# Reshaping a minibinder for YhbS

Our target is YhbS, a predicted N-acetyltransferase from Enterobacterales: MEIRDAVASDAASISELIHRVSMQCNFSEVEPCPNWFIESIKPEALKPLIVADDYLWLIAVERGEVTGVLTLFEGNLVKYFFVHPTFQRKGVARALWQQVAPMLRSEISVRSSLFAIPFYEKLGFKRVGEVKFFNGVSFQTMMAQF

We start from this 82-residue minibinder: GKYAVDVLVEEPEILEKAKRVVEENGYVIDRIEKVGEDVYRIFVYEREPSADPKRKAFKNLVALLKALGSMIQVMPESEVNQ

The predicted pose of the binder on its target:
Amino acid sequence: MEIRDAVASDAASISELIHRVSMQCNFSEVEPCPNWFIESIKPEALKPLIVADDYLWLIAVERGEVTGVLTLFEGNLVKYFFVHPTFQRKGVARALWQQVAPMLRSEISVRSSLFAIPFYEKLGFKRVGEVKFFNGVSFQTMMAQF
Amino acid sequence: GKYAVDVLVEEPEILEKAKRVVEENGYVIDRIEKVGEDVYRIFVYEREPSADPKRKAFKNLVALLKALGSMIQVMPESEVNQ
């Protein structure tokens, strides 16, 4: 397993990973994925963020496949944190998190899917406020101190 | 063209930053409506309509607003309430 910074040419593989996990875990027939979210994770939408100075993009790669992604905005907001289902419980998420943990500042936040709340709780995040909605997507704000 | 920008505004400064981003990048704010809990809709149009393809202007606005670090949705105004 290799952990490295993403580059623009990784956009398609990162997009595919985020889409796969989102459809399998965060959305369903009862809570379908809105089109604006699908558009927001297309390769052309991710490329500007991958090269932007205010975003940190780490990926885990195994045998040429992207198996995980961790994205921080301005060093204090987790934007994307996804692990391929086949590679879950193999230390990918821990490896990604441990790579950034020494650089984390006093307060880190995330807008978690409801499915991912237990994952973030195990990392030391706590729920803040109620579940909220934005244009068809449910989320729980969570925060951790470092 | 004319667009609607929905933005999640959990802190007042996010709305001011969103307004600044659109105005500094060639858009004029027509009006702002609250459309949900912490959700604001900013109606904008291009200050100088150009030969620039509408699809390109839409993508540029989406890219600019991702610098807010909040949840956003951009749509043509004609698609609001469709």

All the structures and binding outcomes here are computer predictions, not measurements.

Let's begin with the site. The target offers an aromatic patch, W36, F134 and F139, bordered by R111, K132 and N135. Binder residues D6, L8, V39, M71 and Q73 gather around target F134, while the binder's E10 and D38 pair with the positive charges. Binder helix 2 reaches target A45, L49 and Y55. We compare each mutant with the parent sequence, meaning the best design so far.

## 1. Positions 6 and 8

Versus the parent sequence, the mutant with D to M at position 6 and L to W at position 8 is predicted to be much the weaker binder. It cannot be placed reliably. Methionine cannot replace D6's hydrogen bond to target N135, and tryptophan may overfill L8's space against target R111, F134 and F139, but we cannot separate those effects.

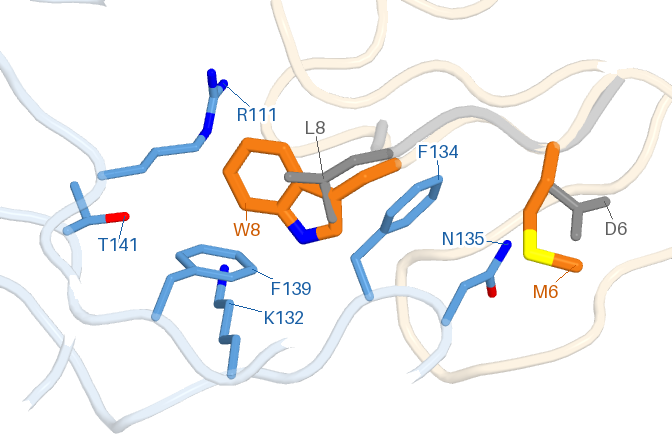
D to M at position 6 and L to W at position 8, overlaid on the parent's pose, with old side chains gray, new ones orange, and target residues including R111, F134 and N135 blue. In every panel, a dashed line is a polar contact in that particular model; the description keeps to bonds found in a majority of the models.

## 2. Position 7

For V to W at position 7, the computed outcome is strongly negative for binding. Either side chain only grazes target F134, but binder Q73 stops resting on that ring. Perhaps the bulk disturbs neighboring strands.

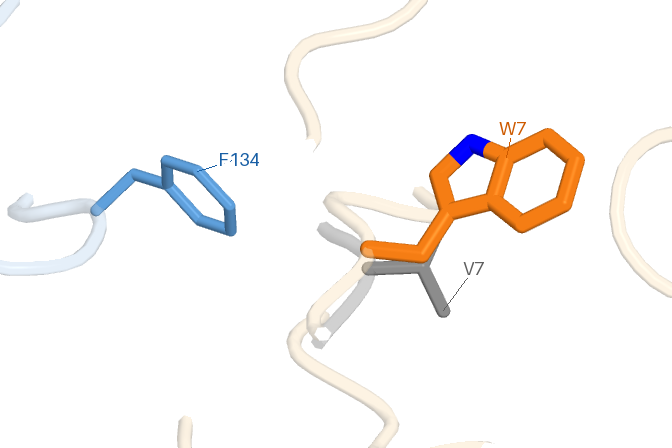
V to W at position 7, beside target F134.

## 3. Position 75

With the parent sequence as baseline, M to Q at position 75 leaves predicted affinity about level. Neither residue makes lasting contact with the target, which may explain the indifference. We keep methionine.

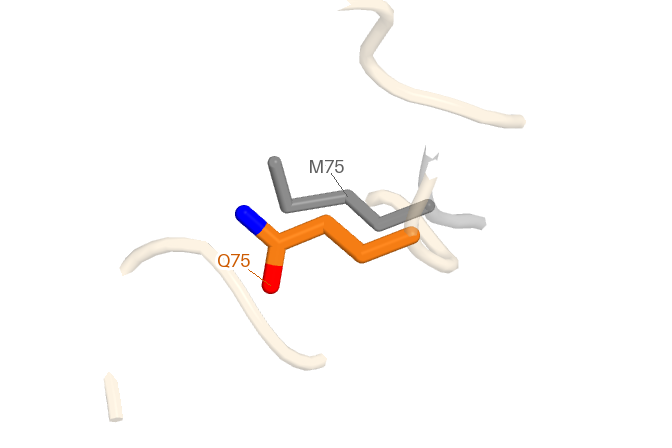
M to Q at position 75, with no target residue nearby.

## 4. Position 73

Carrying Q to L at position 73, the design is expected to bind about as well as its parent. Leucine gives up the hydrogen bond to target N135 but lies against W36, F134 and N135, so nonpolar contact may compensate. Glutamine stays.

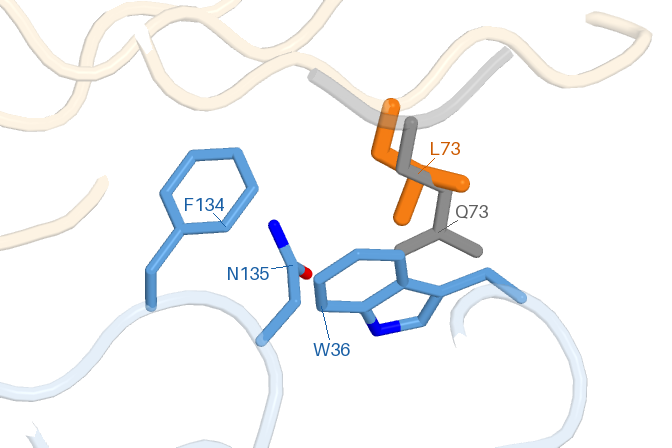
Q to L at position 73, with target W36, F134 and N135.

## 5. Positions 8 and 73

Against the parent sequence, L to W at position 8 with Q to M at position 73 gives a far weaker predicted binder. No trustworthy pose emerges. Both original residues touch target F134. Tryptophan at position 8 is the suspect, having now appeared in two large losses, although never alone.

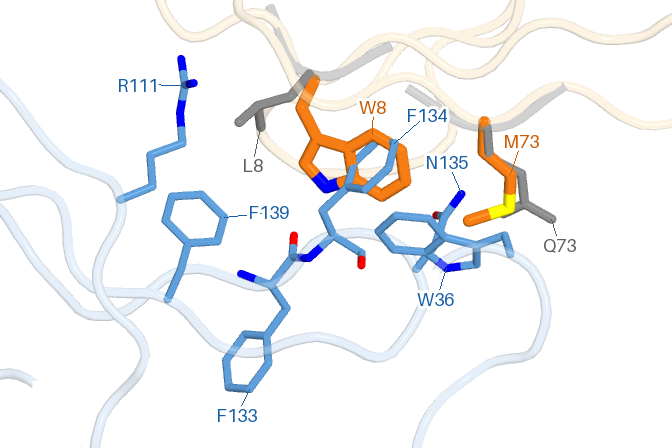
L to W at position 8 and Q to M at position 73, overlaid on the parent's pose near target W36, R111 and F134.

## 6. Position 69

The computed effect of G to L at position 69 is sharply negative for binding. This loop glycine hydrogen-bonds to target R111 through its backbone, and the mutant's placement is uncertain. The loop may need glycine's flexibility, or lack room for leucine.

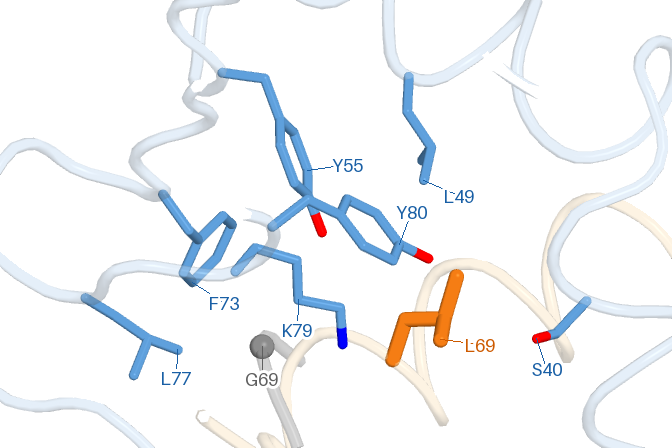
G to L at position 69, overlaid on the parent's pose near target Y55, F73, L77 and K79.

## 7. Positions 59 and 67

Relative to the parent sequence, K to L at position 59 with A to L at position 67 raises predicted affinity. These helix 2 positions previously offered little contact. Now L59 meets target E44, and L67 meets target Y55. Binder R55 also gains salt bridges to target E39 and E44, though it approaches the target's positive K42. The helix may sit better, but neither leucine can claim the credit alone. We carry both forward.

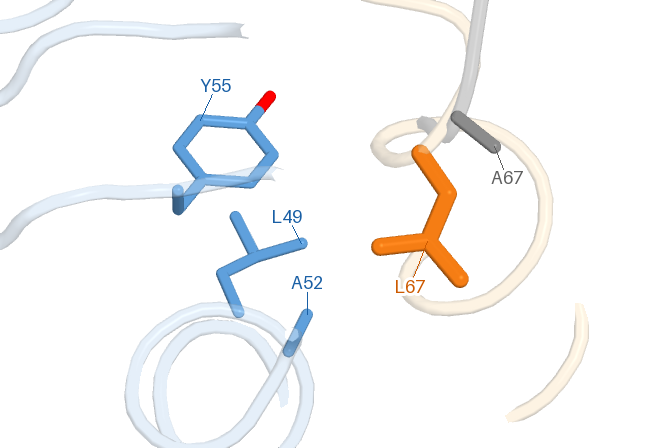
A to L at position 67, with target L49, A52 and Y55.

## 8. Position 72

With I to W at position 72, the design is expected to bind far more weakly than its parent. Isoleucine brushes target W36 and F134, and tryptophan adds only a glancing contact with S40. These contacts do not explain the loss.

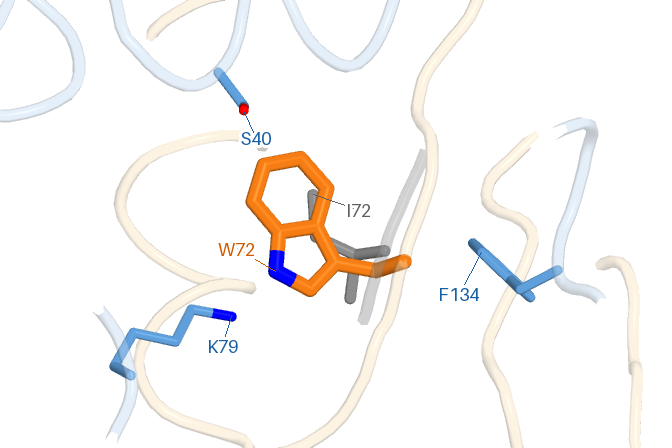
I to W at position 72, with target S40, K79 and F134.

## 9. Position 68

Versus the parent sequence, the mutant with L to Y at position 68 is the weaker predicted binder. Both residues just reach target F73. Elsewhere, binder R55 loses both salt bridges, and binder K66 loses a hydrogen bond to the backbone of target S40, suggesting that helix 2 shifts.

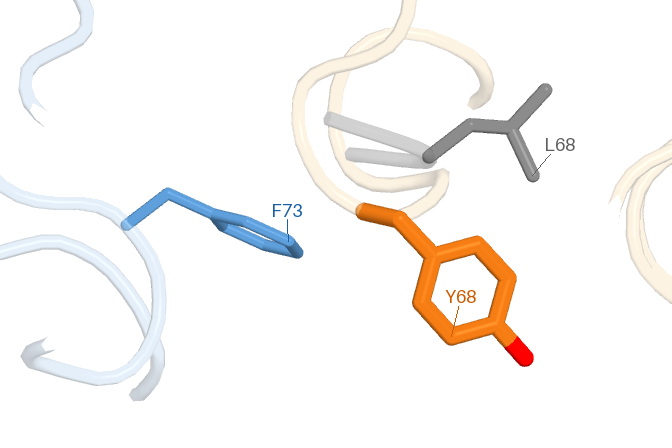
L to Y at position 68 near target F73, with the parent overlaid on the mutant's pose.

## 10. Position 58

For F to R at position 58, computed binding is essentially flat. Packing against target E39 becomes a salt bridge, while binder R55 loses its own bridge to E39 and its proximity to target K42. This looks like one arginine replacing another, and phenylalanine stays.

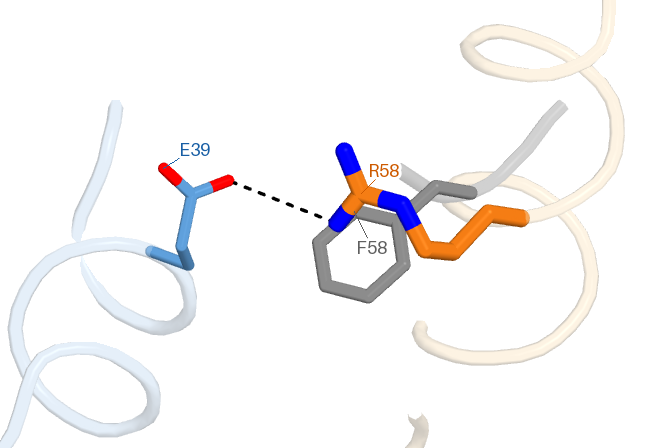
F to R at position 58, beside target E39.

## 11. Position 38

With the parent sequence as baseline, D to E at position 38 raises predicted affinity. Both acids form a salt bridge from this loop to target K132. Glutamate's extra methylene may let the charges meet more comfortably. We keep this change.

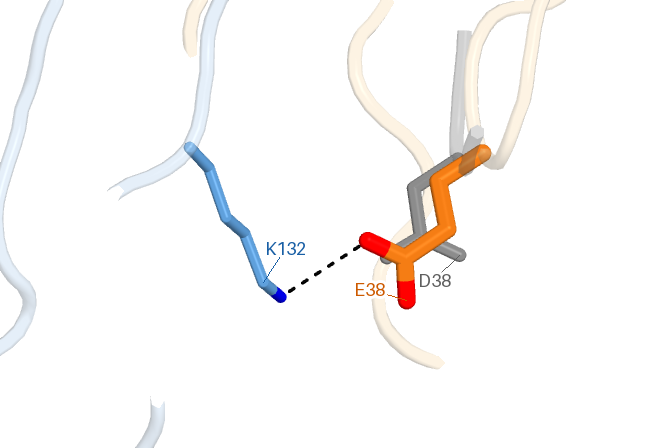
D to E at position 38, beside target K132.

## 12. Position 55

Carrying R to F at position 55, the design is predicted to bind more weakly than its parent. Arginine bridges to target E39 and E44, whereas phenylalanine finds no stable partner. Losing those bridges apparently outweighs any relief from repulsion by target K42.

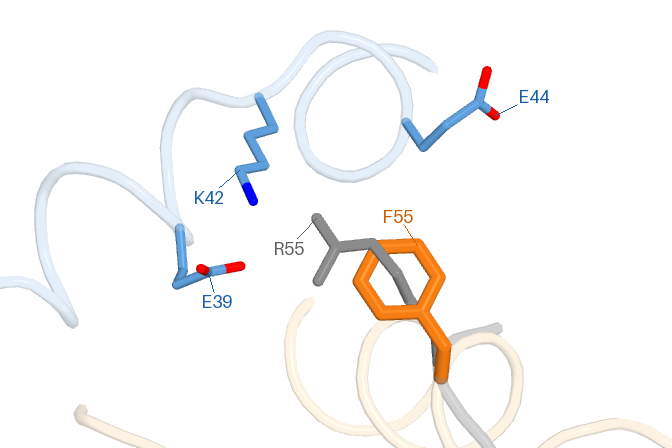
R to F at position 55, with target E39, K42 and E44.

## 13. Position 60

Compared with the parent sequence, N to L at position 60 gives the stronger predicted binder. Neither residue holds a contact with the target, yet the contacts along helix 2 rearrange. Binder F58 settles against target E44 and A45, and binder L61 against target E39. Meanwhile, binder R55 leaves target E39 and K42, and binder L59 leaves target E44. Leucine favors helices more than asparagine does, so it may help indirectly by stabilizing or reseating this one. We carry it forward.

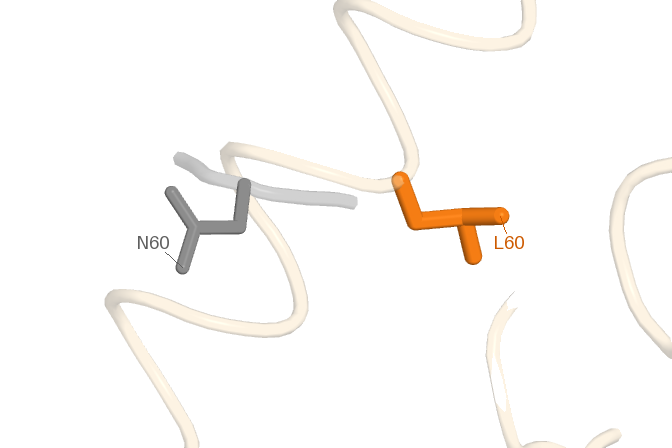
N to L at position 60, with the parent overlaid on the mutant's pose and no target residue nearby.

## 14. Positions 70 and 71

For S to E at position 70 with M to N at position 71, the computed outcome is strongly negative for binding. E70 gains a salt bridge to target R111. However, where methionine touches target W36, R111, F134 and F139, asparagine retains only W36 and F134. Binder L8 and G69 also lose their hold on target R111. The new charge pair seemingly cannot repay these losses.

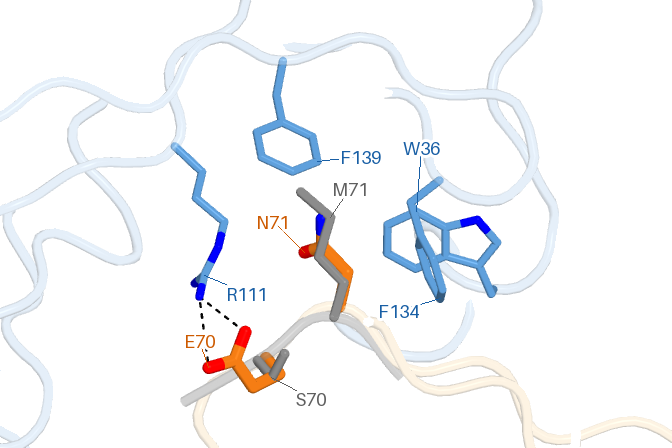
S to E at position 70 and M to N at position 71, with target W36, R111, F134 and F139.

## 15. Position 71

Against the parent sequence, M to R at position 71 keeps predicted affinity near baseline. Arginine preserves methionine's packing partners despite bringing positive charge near target R111, suggesting that reach matters more here than neutrality. Methionine stays.

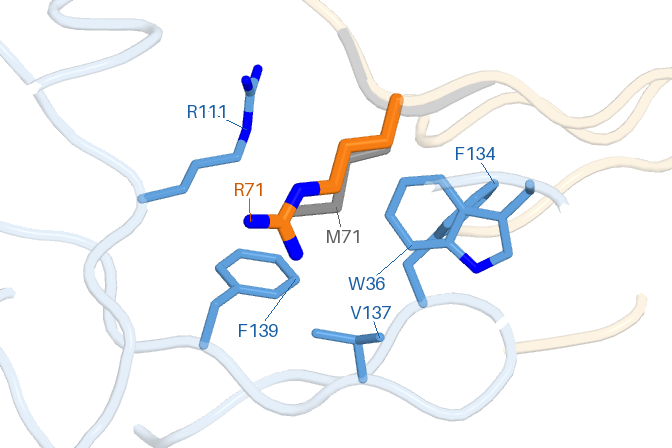
M to R at position 71, with target W36, R111, F134 and F139.

## 16. Positions 68 and 71

Carrying L to Y at position 68 and M to G at position 71, the design is expected to bind far more weakly than its parent. Tyrosine skims target F73 and L77, while glycine surrenders nearly all of methionine's packing. Binder G69 loses its hydrogen bond to target R111, although binder S70 gains one and binder K66 meets target P48. The missing side chain probably hurts, but the tyrosine was already unfavorable alone.

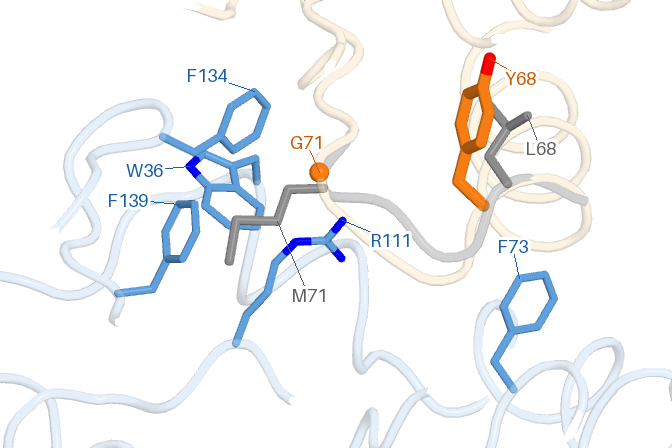
L to Y at position 68 and M to G at position 71, with target W36, F73, R111 and F134.

## 17. Positions 66 and 71

Versus the parent sequence, K to D at position 66 with M to V at position 71 gives a much weaker predicted binder. Its pose is unresolved. In the parent, K66 rests on target A52. Aspartate may lose that contact or weaken the helix, and valine may be too short to span the aromatic patch.

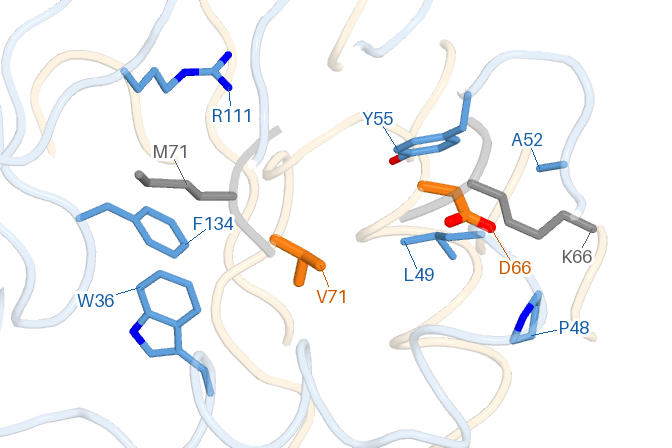
K to D at position 66 and M to V at position 71, overlaid on the parent's pose near target W36, A52, R111 and F134.

## What the predictions favor

The best design overall is: GKYAVDVLVEEPEILEKAKRVVEENGYVIDRIEKVGEEVYRIFVYEREPSADPKRKAFLLLVALLKLLGSMIQVMPESEVNQ

It combines D to E at position 38, K to L at position 59, N to L at position 60 and A to L at position 67. Its modelled interface is confident, and its predicted binding is far better than the starting design's.

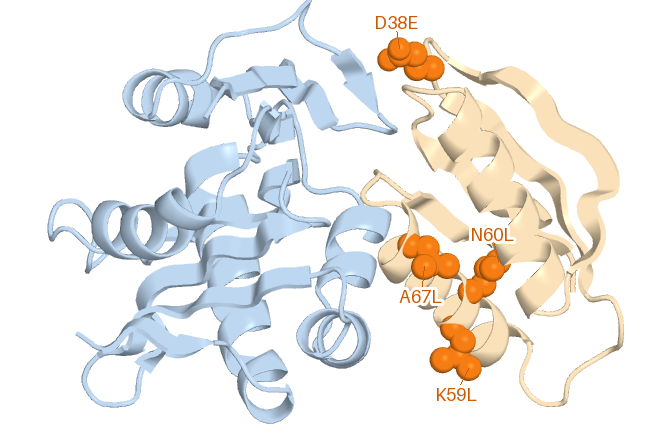
The final complex, with the target pale blue, the binder pale orange and the changed side chains as orange spheres.

So what does YhbS want? The predictions favor covering its aromatic patch with binder L8, V39 and a long side chain at position 71, either methionine or arginine. Around that patch, they favor acids at binder positions 10 and 38 facing the target's positive charges, with glutamate preferred at 38. Binder G69 offers its backbone to target R111. Binder D6 and Q73 hydrogen-bond to target N135, although leucine serves about equally at 73.

Along helix 2, the favored surface is largely nonpolar: binder F58, L61, V62, L65 and K66 lie along the target from E39 to Y55. Leucine is favored at 60, and as a pair at 59 and 67, though none of these is a main contact in the final complex.

The predictions argue against tryptophan at binder positions 7, 72 and probably 8, phenylalanine at 55, tyrosine at 68, and leucine at 69. Shortening position 71 also looks costly, though it always comes here with a second change.